# Mutations in a minibinder against sulfate adenylyltransferase subunit 2

The target was sulfate adenylyltransferase subunit 2.

Target sequence: MPTQLSHLAALEAESIHIIREVAAEFERPVLLFSGGKDSAVMLRLAEKAFAPARLPFPLMHVDTGHNFAEVLDYRDRRVAELGAQLVVASVQESIDAGRVVEETGPRASRNRLQTVTLLDAIAAHGFDAVFGGGRRDEEKARAKERVFSFRDDFGQWDPKNQRPELWSLYNGRHRKGEHIRVFPLSNWTELDIWQYVAEDGVELPSIYYAHHRPVVARDGMWLAVTPFLTLLDGEVPEERLVRFRTVGDATCTGAVESSAATLEAIIAETAASTVTERGATRADDRISEAGMEDRKREGYF

Starting binder sequence: DDDDEDLEEEIIILVYYINKLKEKAGRPSVPHPQNPEELKEFLKDVLEEFGLDDLDVDEVDFNDPEAVIIFLRKIIRRLRQ

Computed backbone of the complex, before any changes:
């Protein structure tokens, strides 16, 4: 469709421009690369931004240690293909160092341990600009994110400094320990991501496509059976035809039942969906009334 | 609720930096608290360690994340002085 292609070309050009400008203005940028579809598209845009040269900055994965094997294989293969430098910010190392305490029990998740691990890695490597794959069309909380988000040397978000034009003026005056968060995909929708994947031929982890996998039903969603998931009493694994709409920590990322094994089918399914990507596929978000009551009783952690 | 997740992440970030300020001051760091009760104990220890006698954790509703954020920012401001 001619209008759709023009829209994607504009999004691509905008995102590439942002990536180039940040790389030119900051000393130690880093691009977060989880292997999820948003980070895959962001990486492809970065590749185009600097082709035929190698990326002028490393990639970083905040690795919970509870990833799907298919995603880690994809991550490592893409890094090797690009000749890129990969920094792994390990949640397991944060636990071993005593910086965070691992949750216990059948509903345990390392998802909440990622922020401390990320901040430690930013500080340890002196990164001053961090590219993330966040989009404004995600859940309501993400709608507040801008293309640039300034964090001071204490990690605090400052809405008064959230002006897109400031990076050129501020670049020579940013303080040691300050960084910005950069969201090149801010204006993209989930459908834009899938359409770009199809049109540009972006390789994704295999779990985005329909496949058979052992799952359990828990709180209205399908959780993959992995060594990291403790089964509840009465849960019996079943092989189901599923795919993942979002890739995250395997203990809290839900599959959807779907036969969509092609990008065309995924695009059609996405266009018909009325449920947000995050609200459909995260266990803690999916069960949010029960999860919210639990957080209220035990607090906001 | 997505607004609650933003507040939770902000609390995690603020607590992270209080721990960093403790470390910079040569105090022992502690693991990141897992729940509001542990956070209250953590902050009580911070107030005692740094002689912030005018601040009292018992005056904060730890079930109100906005009140907690205000208190955390106040502590950070005091520790940076």
């Amino acid at each position: 469709m001619p209008t759709q292609l023009s829209h994607l070309a504009a999004l691509e050009a905008e995102s590439i421009h942002i990536i180039r400008e940040v790389a030119a203005e900051f000393e130690r940028p880093v691009l977060l690369f989880s292997g999820g579809k948003d980070s895959a598209v962001m990486l492809r845009l970065a590749e185009k931004a600097f082709a035929p040269a190698r990326l002028p900055f490393p990639l970083m994965h905040v690795d919970t240690g509870h990833n799907f094997a298919e995603v880690l294989d994809y991550r490592d293969r893409r890094v090797a293909e690009l000749g890129a430098q990969l920094v792994v910010a390990s949640v397991q190392e944060s636990i071993d160092a005593g910086r965070v305490v691992e949750e216990t029990g059948p509903r345990a998740s390392r998802n909440r341990l990622q922020t401390v691990t990320l901040l430690d890695a930013i500080a340890a490597h002196g990164f001053d600009a961090v590219f993330g794959g966040g989009r404004r069309d995600e859940e309501k909380a993400r709608a507040k994110e801008r293309v640039f988000s300034f964090r001071d040397d204490f990690g605090q978000w400052d809405p008064k400094n959230q002006r897109p034009e400031l990076w050129s003026l501020y670049n020579g005056r940013h303080r040691k320990g300050e960084h910005i968060r950069v969201f090149p995909l801010s204006n993209w929708t989930e459908l834009d991501i899938w359409q770009y994947v199809a049109e540009d031929g972006v390789e994704l982890p295999s779990i985005y496509y329909a496949h058979h996998r052992p799952v359990v039903a828990r709180d209205g969603m399908w959780l993959a059976v992995t060594p990291f998931l403790t089964l509840l009493d009465g849960e019996v694994p079943e092989e189901r035809l599923v795919r993942f709409r979002t890739v995250g920590d395997a203990t809290c990322t839900g599959a959807v039942e779907s036969s969509a094994a092609t990008l065309e089918a995924i695009i059609a399914e996405t266009a018909a969906s009325t449920v947000t990507e995050r609200g459909a596929t995260r266990a803690d978000d999916r069960i949010s009334e029960a999860g919210m009551e639990d957080r209220k009783r035990e607090g906001y952690f | 609720d997505d607004d609650d997740e933003d507040l939770e992440e902000e609390i995690i970030i603020l607590v992270y930096y209080i721990n960093k300020l403790k470390e910079k001051a040569g105090r022992p760091s502690v693991p990141h608290p897992q729940n509001p009760e542990e956070l209250k104990e953590f902050l009580k220890d911070v107030l005692e360690e740094f002689g912030l006698d005018d601040l009292d954790v018992d005056e904060v509703d730890f079930n109100d994340p906005e009140a907690v954020i205000i208190f955390l920012r106040k502590i950070i401001r005091r520790l940076r002085q």

All structures and binding outcomes described here were computed predictions rather than measurements.

## E9T+N63D+R80M

E9T+N63D+R80M gave a predicted loss against the starting design. Binder position 9 only grazed target T115 with either side chain, and loop position 63 made no lasting contact. In helix 3, M80 lay against target F154 as arginine had. The contacts did not explain the loss.

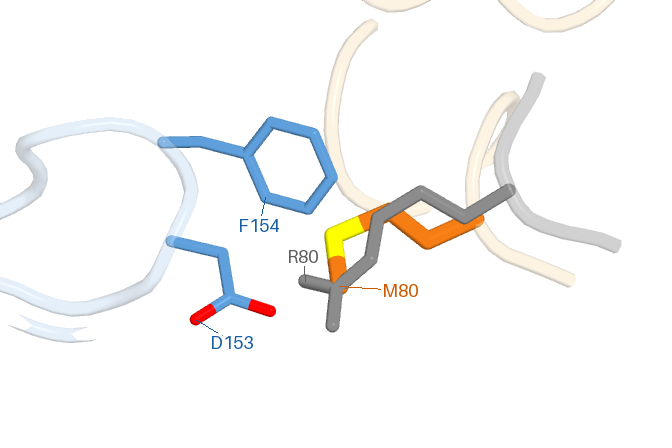
R80M beside target D153 and F154, with the old side chain gray, the new one orange and target residues blue. Throughout, dashed lines are the polar contacts of just the one model drawn; the text counts only contacts that most of the models share.

## D1L+D6F+V30Y

D1L+D6F+V30Y left predicted binding about the same and was not kept. The binder's first residue traded a glancing contact with target M292 for others at E138–K140. In helix 1, F6 met target A141 just as aspartate had, and loop position 30 stayed unengaged. The larger side chains apparently found little to bury against.

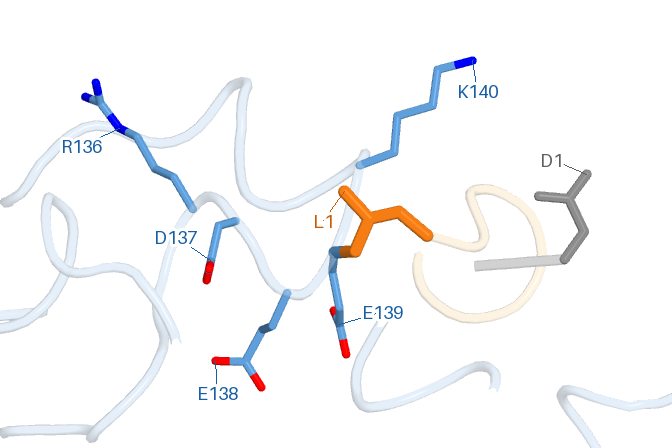
D1L near target R136–K140, with the old binder overlaid on the new pose.

## L14R+P31V+F62D

A predicted loss followed L14R+P31V+F62D. Binder position 14 lost its packing against target Q156, and loop residue 31 moved from target V101 to V100. The binder shifted, with its loop residue D62 hydrogen bonding to the backbone of target Y300 and F301. These new contacts seemingly fell short of compensating.

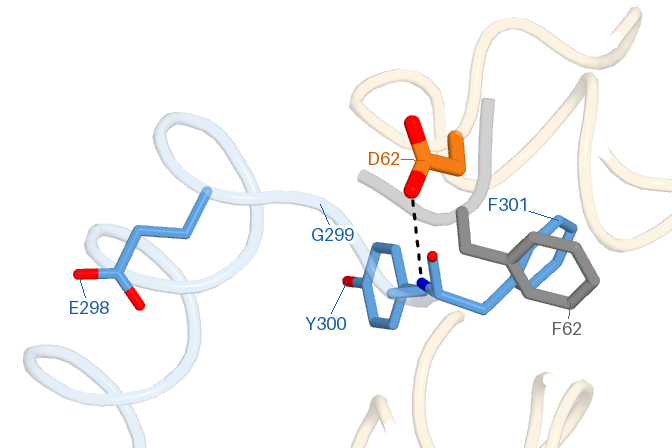
F62D beside target E298–F301.

## E8D+I12V+Y16F

E8D+I12V+Y16F, which trimmed three helix 1 side chains, produced a predicted loss. Binder D8 kept the salt bridge to target R112, and V12 still reached target T115. Lacking the hydroxyl, F16 lost hydrogen bonding to target D120, along with contact with V116. That was a plausible cause, although it was not tested alone.

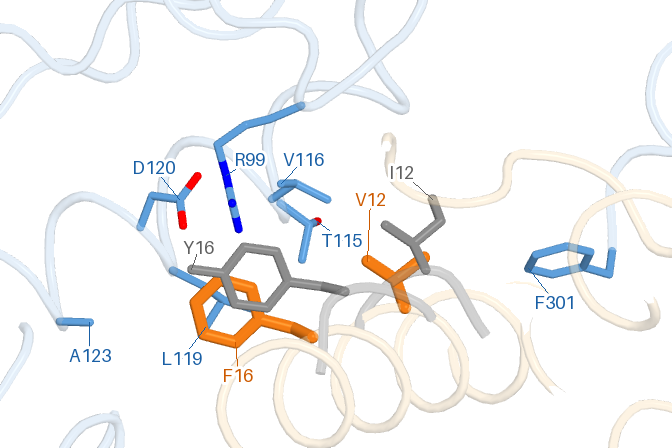
Y16F and I12V near target T115, V116, L119 and D120.

## P36K

P36K yielded a predicted gain and became the incumbent. In helix 2, the proline had only brushed the target's C-terminal loop, whereas lysine packed against Y300 there. Binder E8 also hydrogen bonded to that tyrosine's backbone, and binder I12 packed against it. A flexible residue with a backbone NH probably fitted this loop better.

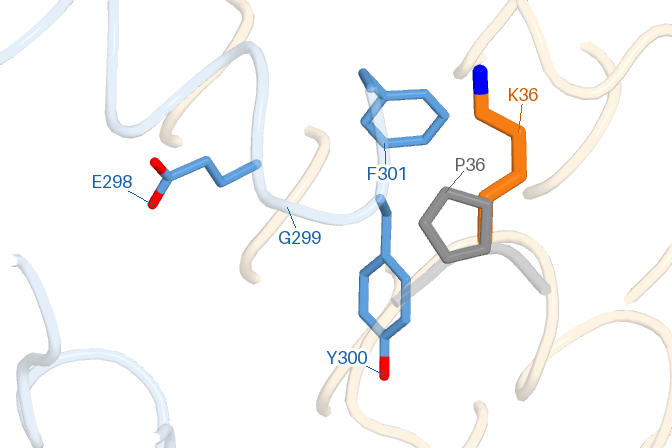
P36K beside target E298–F301.

## I13T

With I13T, predicted binding was essentially unchanged, and the incumbent stood. Binder I13 had contacted target T115, L119, R151 and G155; the smaller threonine retained only L119. As the binder repositioned, its Y17 left target F154 and G155, while its E9 formed a possibly compensating salt bridge with target K144.

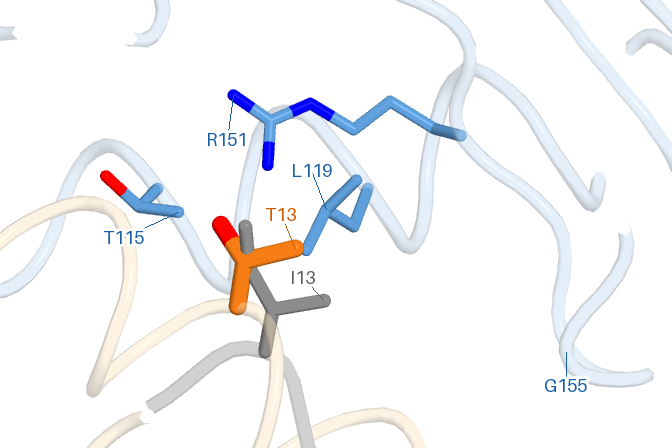
I13T among target T115, L119, R151 and G155.

## D6E+K20V+R73I

The candidate D6E+K20V+R73I showed a predicted loss and was dropped. K20V removed the salt bridge to target D120, and R73I removed a helix 3 hydrogen bond to the backbone of target W157. Binder E6 sat near the similarly charged target E139. Any of these changes could have contributed.

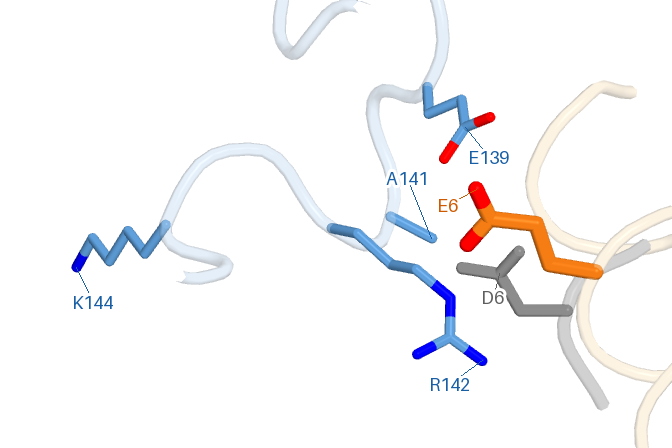
D6E near target E139, A141, R142 and K144.

## D1S+I13T+P33D

D1S+I13T+P33D brought a predicted gain, and all three mutations joined P36K in the incumbent. Binder S1 made no lasting contact, and T13 again kept only target L119. Loop position 33 exchanged a hydrogen bond to target Y300 for packing against V101, whose backbone now paired with binder H32. Binder E8 gained a salt bridge to target R295. Because I13T alone had been neutral, closer loop pairing was a plausible explanation.

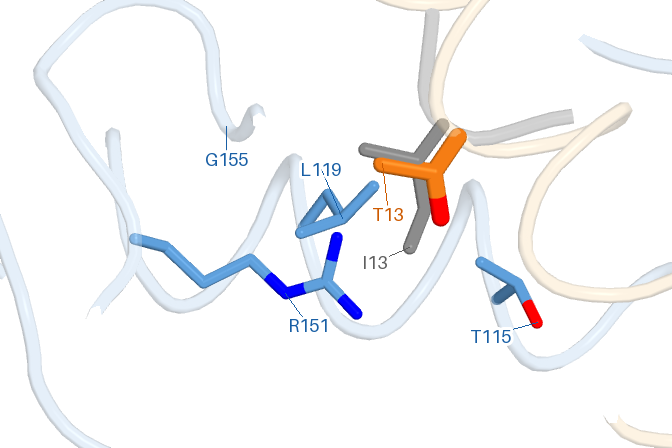
I13T with target T115, L119, R151 and G155.

## N35L

N35L caused a large predicted loss. The binder's loop asparagine had hydrogen bonded to the backbone of target E298 and rested against Y300. Leucine's side chain cannot form that bond, which may explain the result, but the candidate could not be placed reliably on the target.

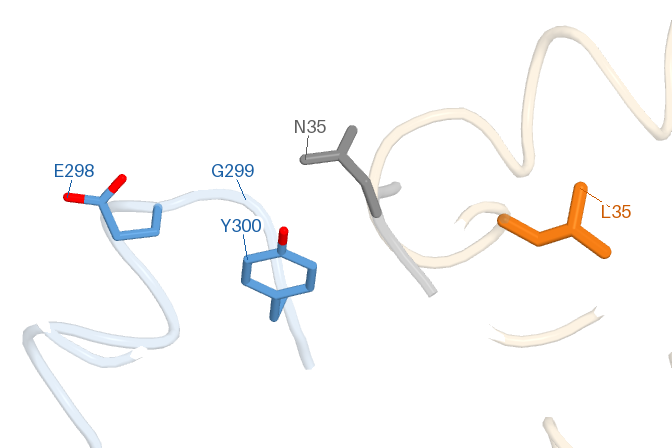
N35L overlaid on the earlier design's pose, beside target E298–Y300.

## Y17I+D33N+Q34D

For Y17I+D33N+Q34D, the predicted loss was large. Binder I17 still touched target F154, and N33 still touched target V101. Position 34 abandoned target R112 and Y300 for a salt bridge with R295. The binder moved, losing its own E8 bridge to that arginine and its N35 hydrogen bond. The new charge pair may have displaced more useful interactions.

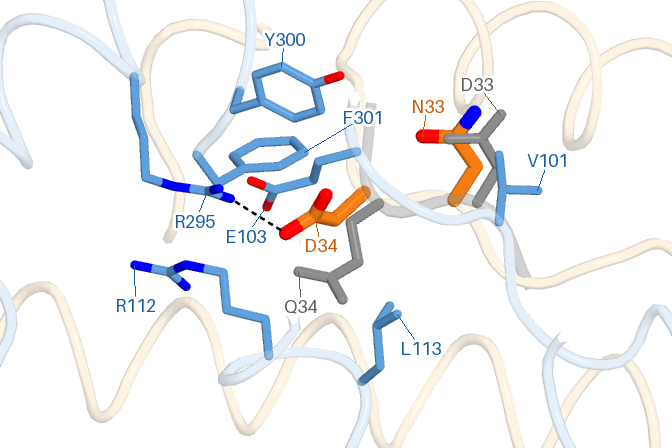
Q34D and D33N near target V101, R112, R295 and Y300.

## E9F

E9F led to a large predicted loss. The binder's glutamate had only skimmed target T115 and R181, whereas phenylalanine pressed against N111 and R112. Meanwhile, binder T13 lost target L119, and binder H32 lost backbone pairing with target R99. The bulky ring probably disturbed the surrounding fit.

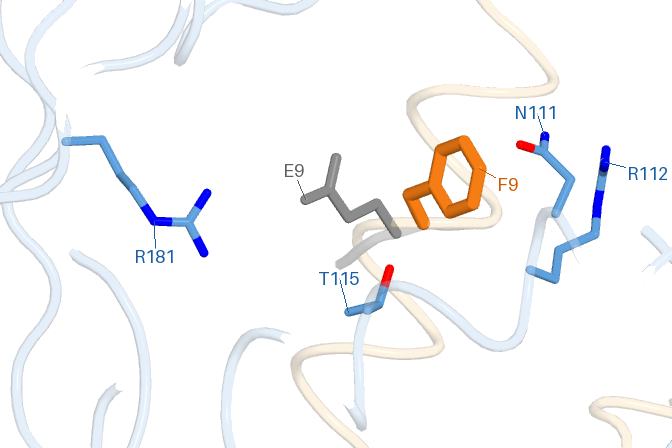
E9F among target N111, R112, T115 and R181.

## D6E+H32Q+Q34N

D6E+H32Q+Q34N gave a predicted gain and was carried forward. Binder D6 had lain near acidic target E145; the longer E6 formed a salt bridge with R142, and binder D4 paired with target K296. Q32 preserved backbone pairing with target R99 and V101, while N34 made only light contacts. Better charge pairing may have helped, but D6E was never isolated and had earlier faced target E139 in a losing candidate.

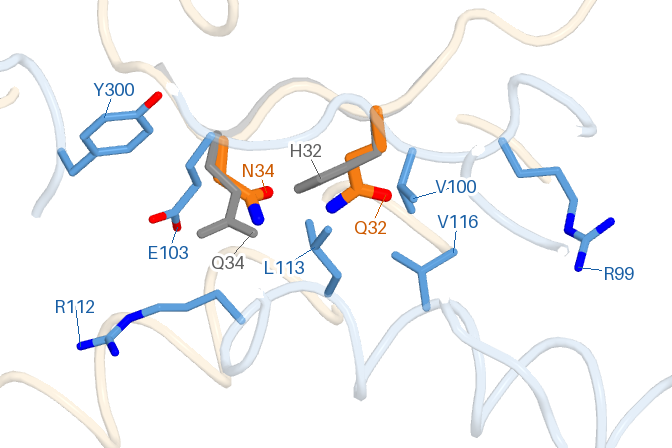
H32Q and Q34N near target R99, V100, R112, V116 and Y300.

## D4W+E6W+L21M

A large predicted loss accompanied D4W+E6W+L21M. Binder D4 and E6 had formed salt bridges with target K296 and R142, and binder L21 had touched target F154. No reliable bound arrangement emerged, so the exchange of paired charges for bulky rings remained only a likely cause.

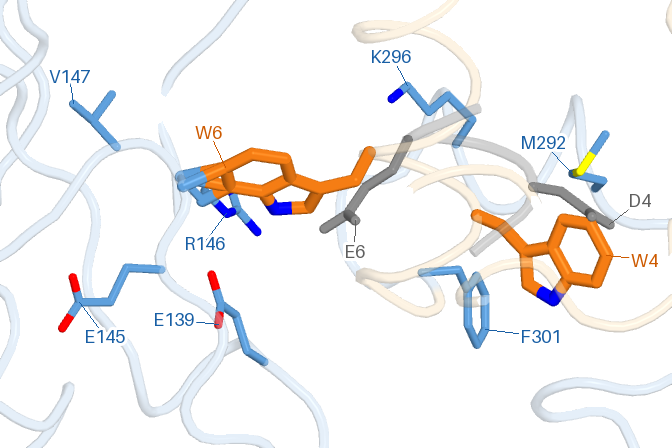
E6W and D4W with target E139, E145, R146, M292 and K296.

## L14T

L14T made no appreciable difference to predicted binding and was not adopted. Leucine had no persistent contact in the incumbent, while threonine hydrogen bonded to target Q156. Binder E8 lost its salt bridge to target R295, perhaps cancelling any benefit.

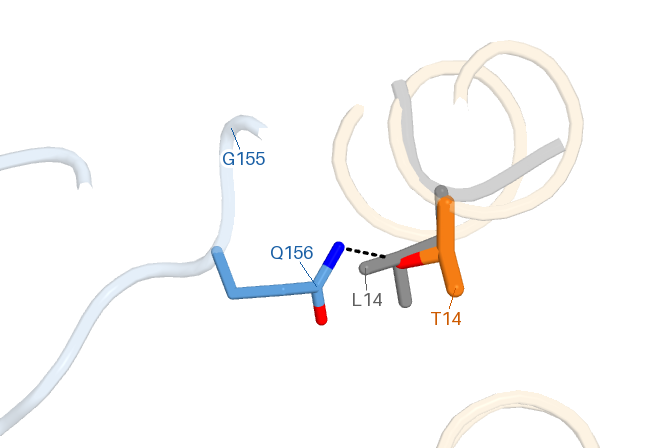
L14T beside target G155 and Q156.

## K36P

The reversion K36P resulted in a large predicted loss. Binder K36 had packed against target G299 and F301 and shared a backbone hydrogen bond with G299. Proline, which lacks a backbone NH, kept none of this. The binder shifted, and its D4 separated from target K296, suggesting that position 36 helped set the overall orientation.

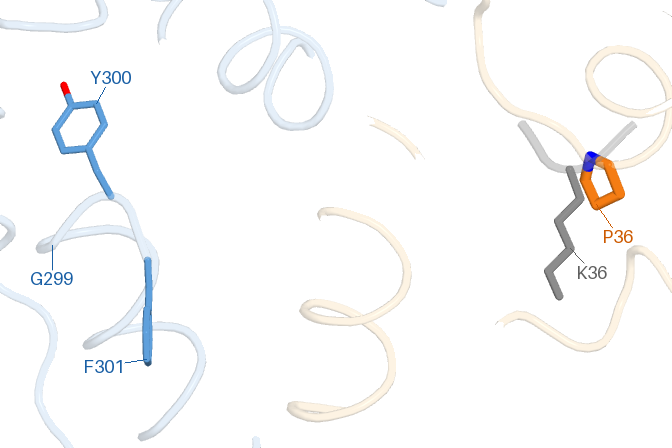
K36P beside target G299–F301.

## Y17W

Y17W was about neutral for predicted binding, leaving the incumbent in place. Binder Y17 had nestled against target L119, F154 and G155, whereas tryptophan merely grazed L119. Binder K36 gained contact with target Y300, but the contacts did not clearly explain this tolerance.

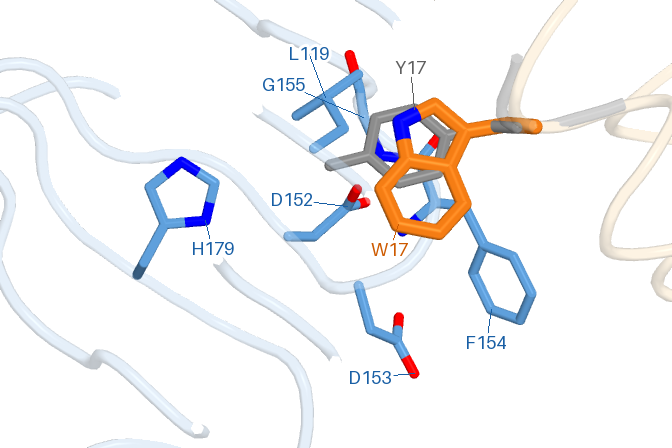
Y17W near target L119, D152–G155 and H179.

## D1S+D6E+I13T+H32Q+P33D+Q34N+P36K

The best design carried these seven mutations. It had a confidently modelled interface and a large predicted gain over the start.

Final binder sequence: SDDDEELEEEIITLVYYINKLKEKAGRPSVPQDNNKEELKEFLKDVLEEFGLDDLDVDEVDFNDPEAVIIFLRKIIRRLRQ

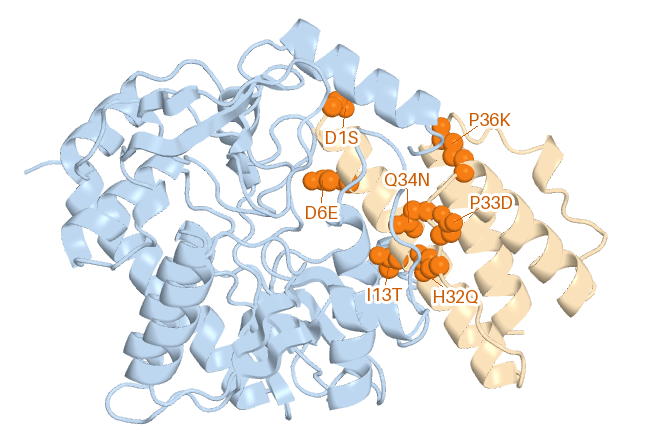
The final complex, with the target pale blue, the binder pale orange and side chains that differ from the start as orange spheres.

The predictions favored acidic residues early in binder helix 1: D4 opposite target K296, E6 opposite R142, E8 opposite R112 and R295, and E10 opposite R151. Further along, binder I12, Y16, Y17 and L21 supplied nonpolar surface for target T115, V116, L119 and F154. The binder's Y16 hydroxyl and K20 charge suited target D120. Most of these preferences rested on contacts or combined mutations. Threonine was tolerated at binder positions 13 and 14, and tryptophan at 17.

The predictions also favored backbone pairing of binder position 32 with target R99 and V101. The clearest evidence concerned target E298–F301, which preferred a hydrogen-bonding asparagine at binder position 35 and lysine, with its available backbone NH, at 36. They disfavored leucine at 35, proline at 36 and phenylalanine at 9, and, less certainly, removing the binder's polar groups at 4, 6, 16 and 20.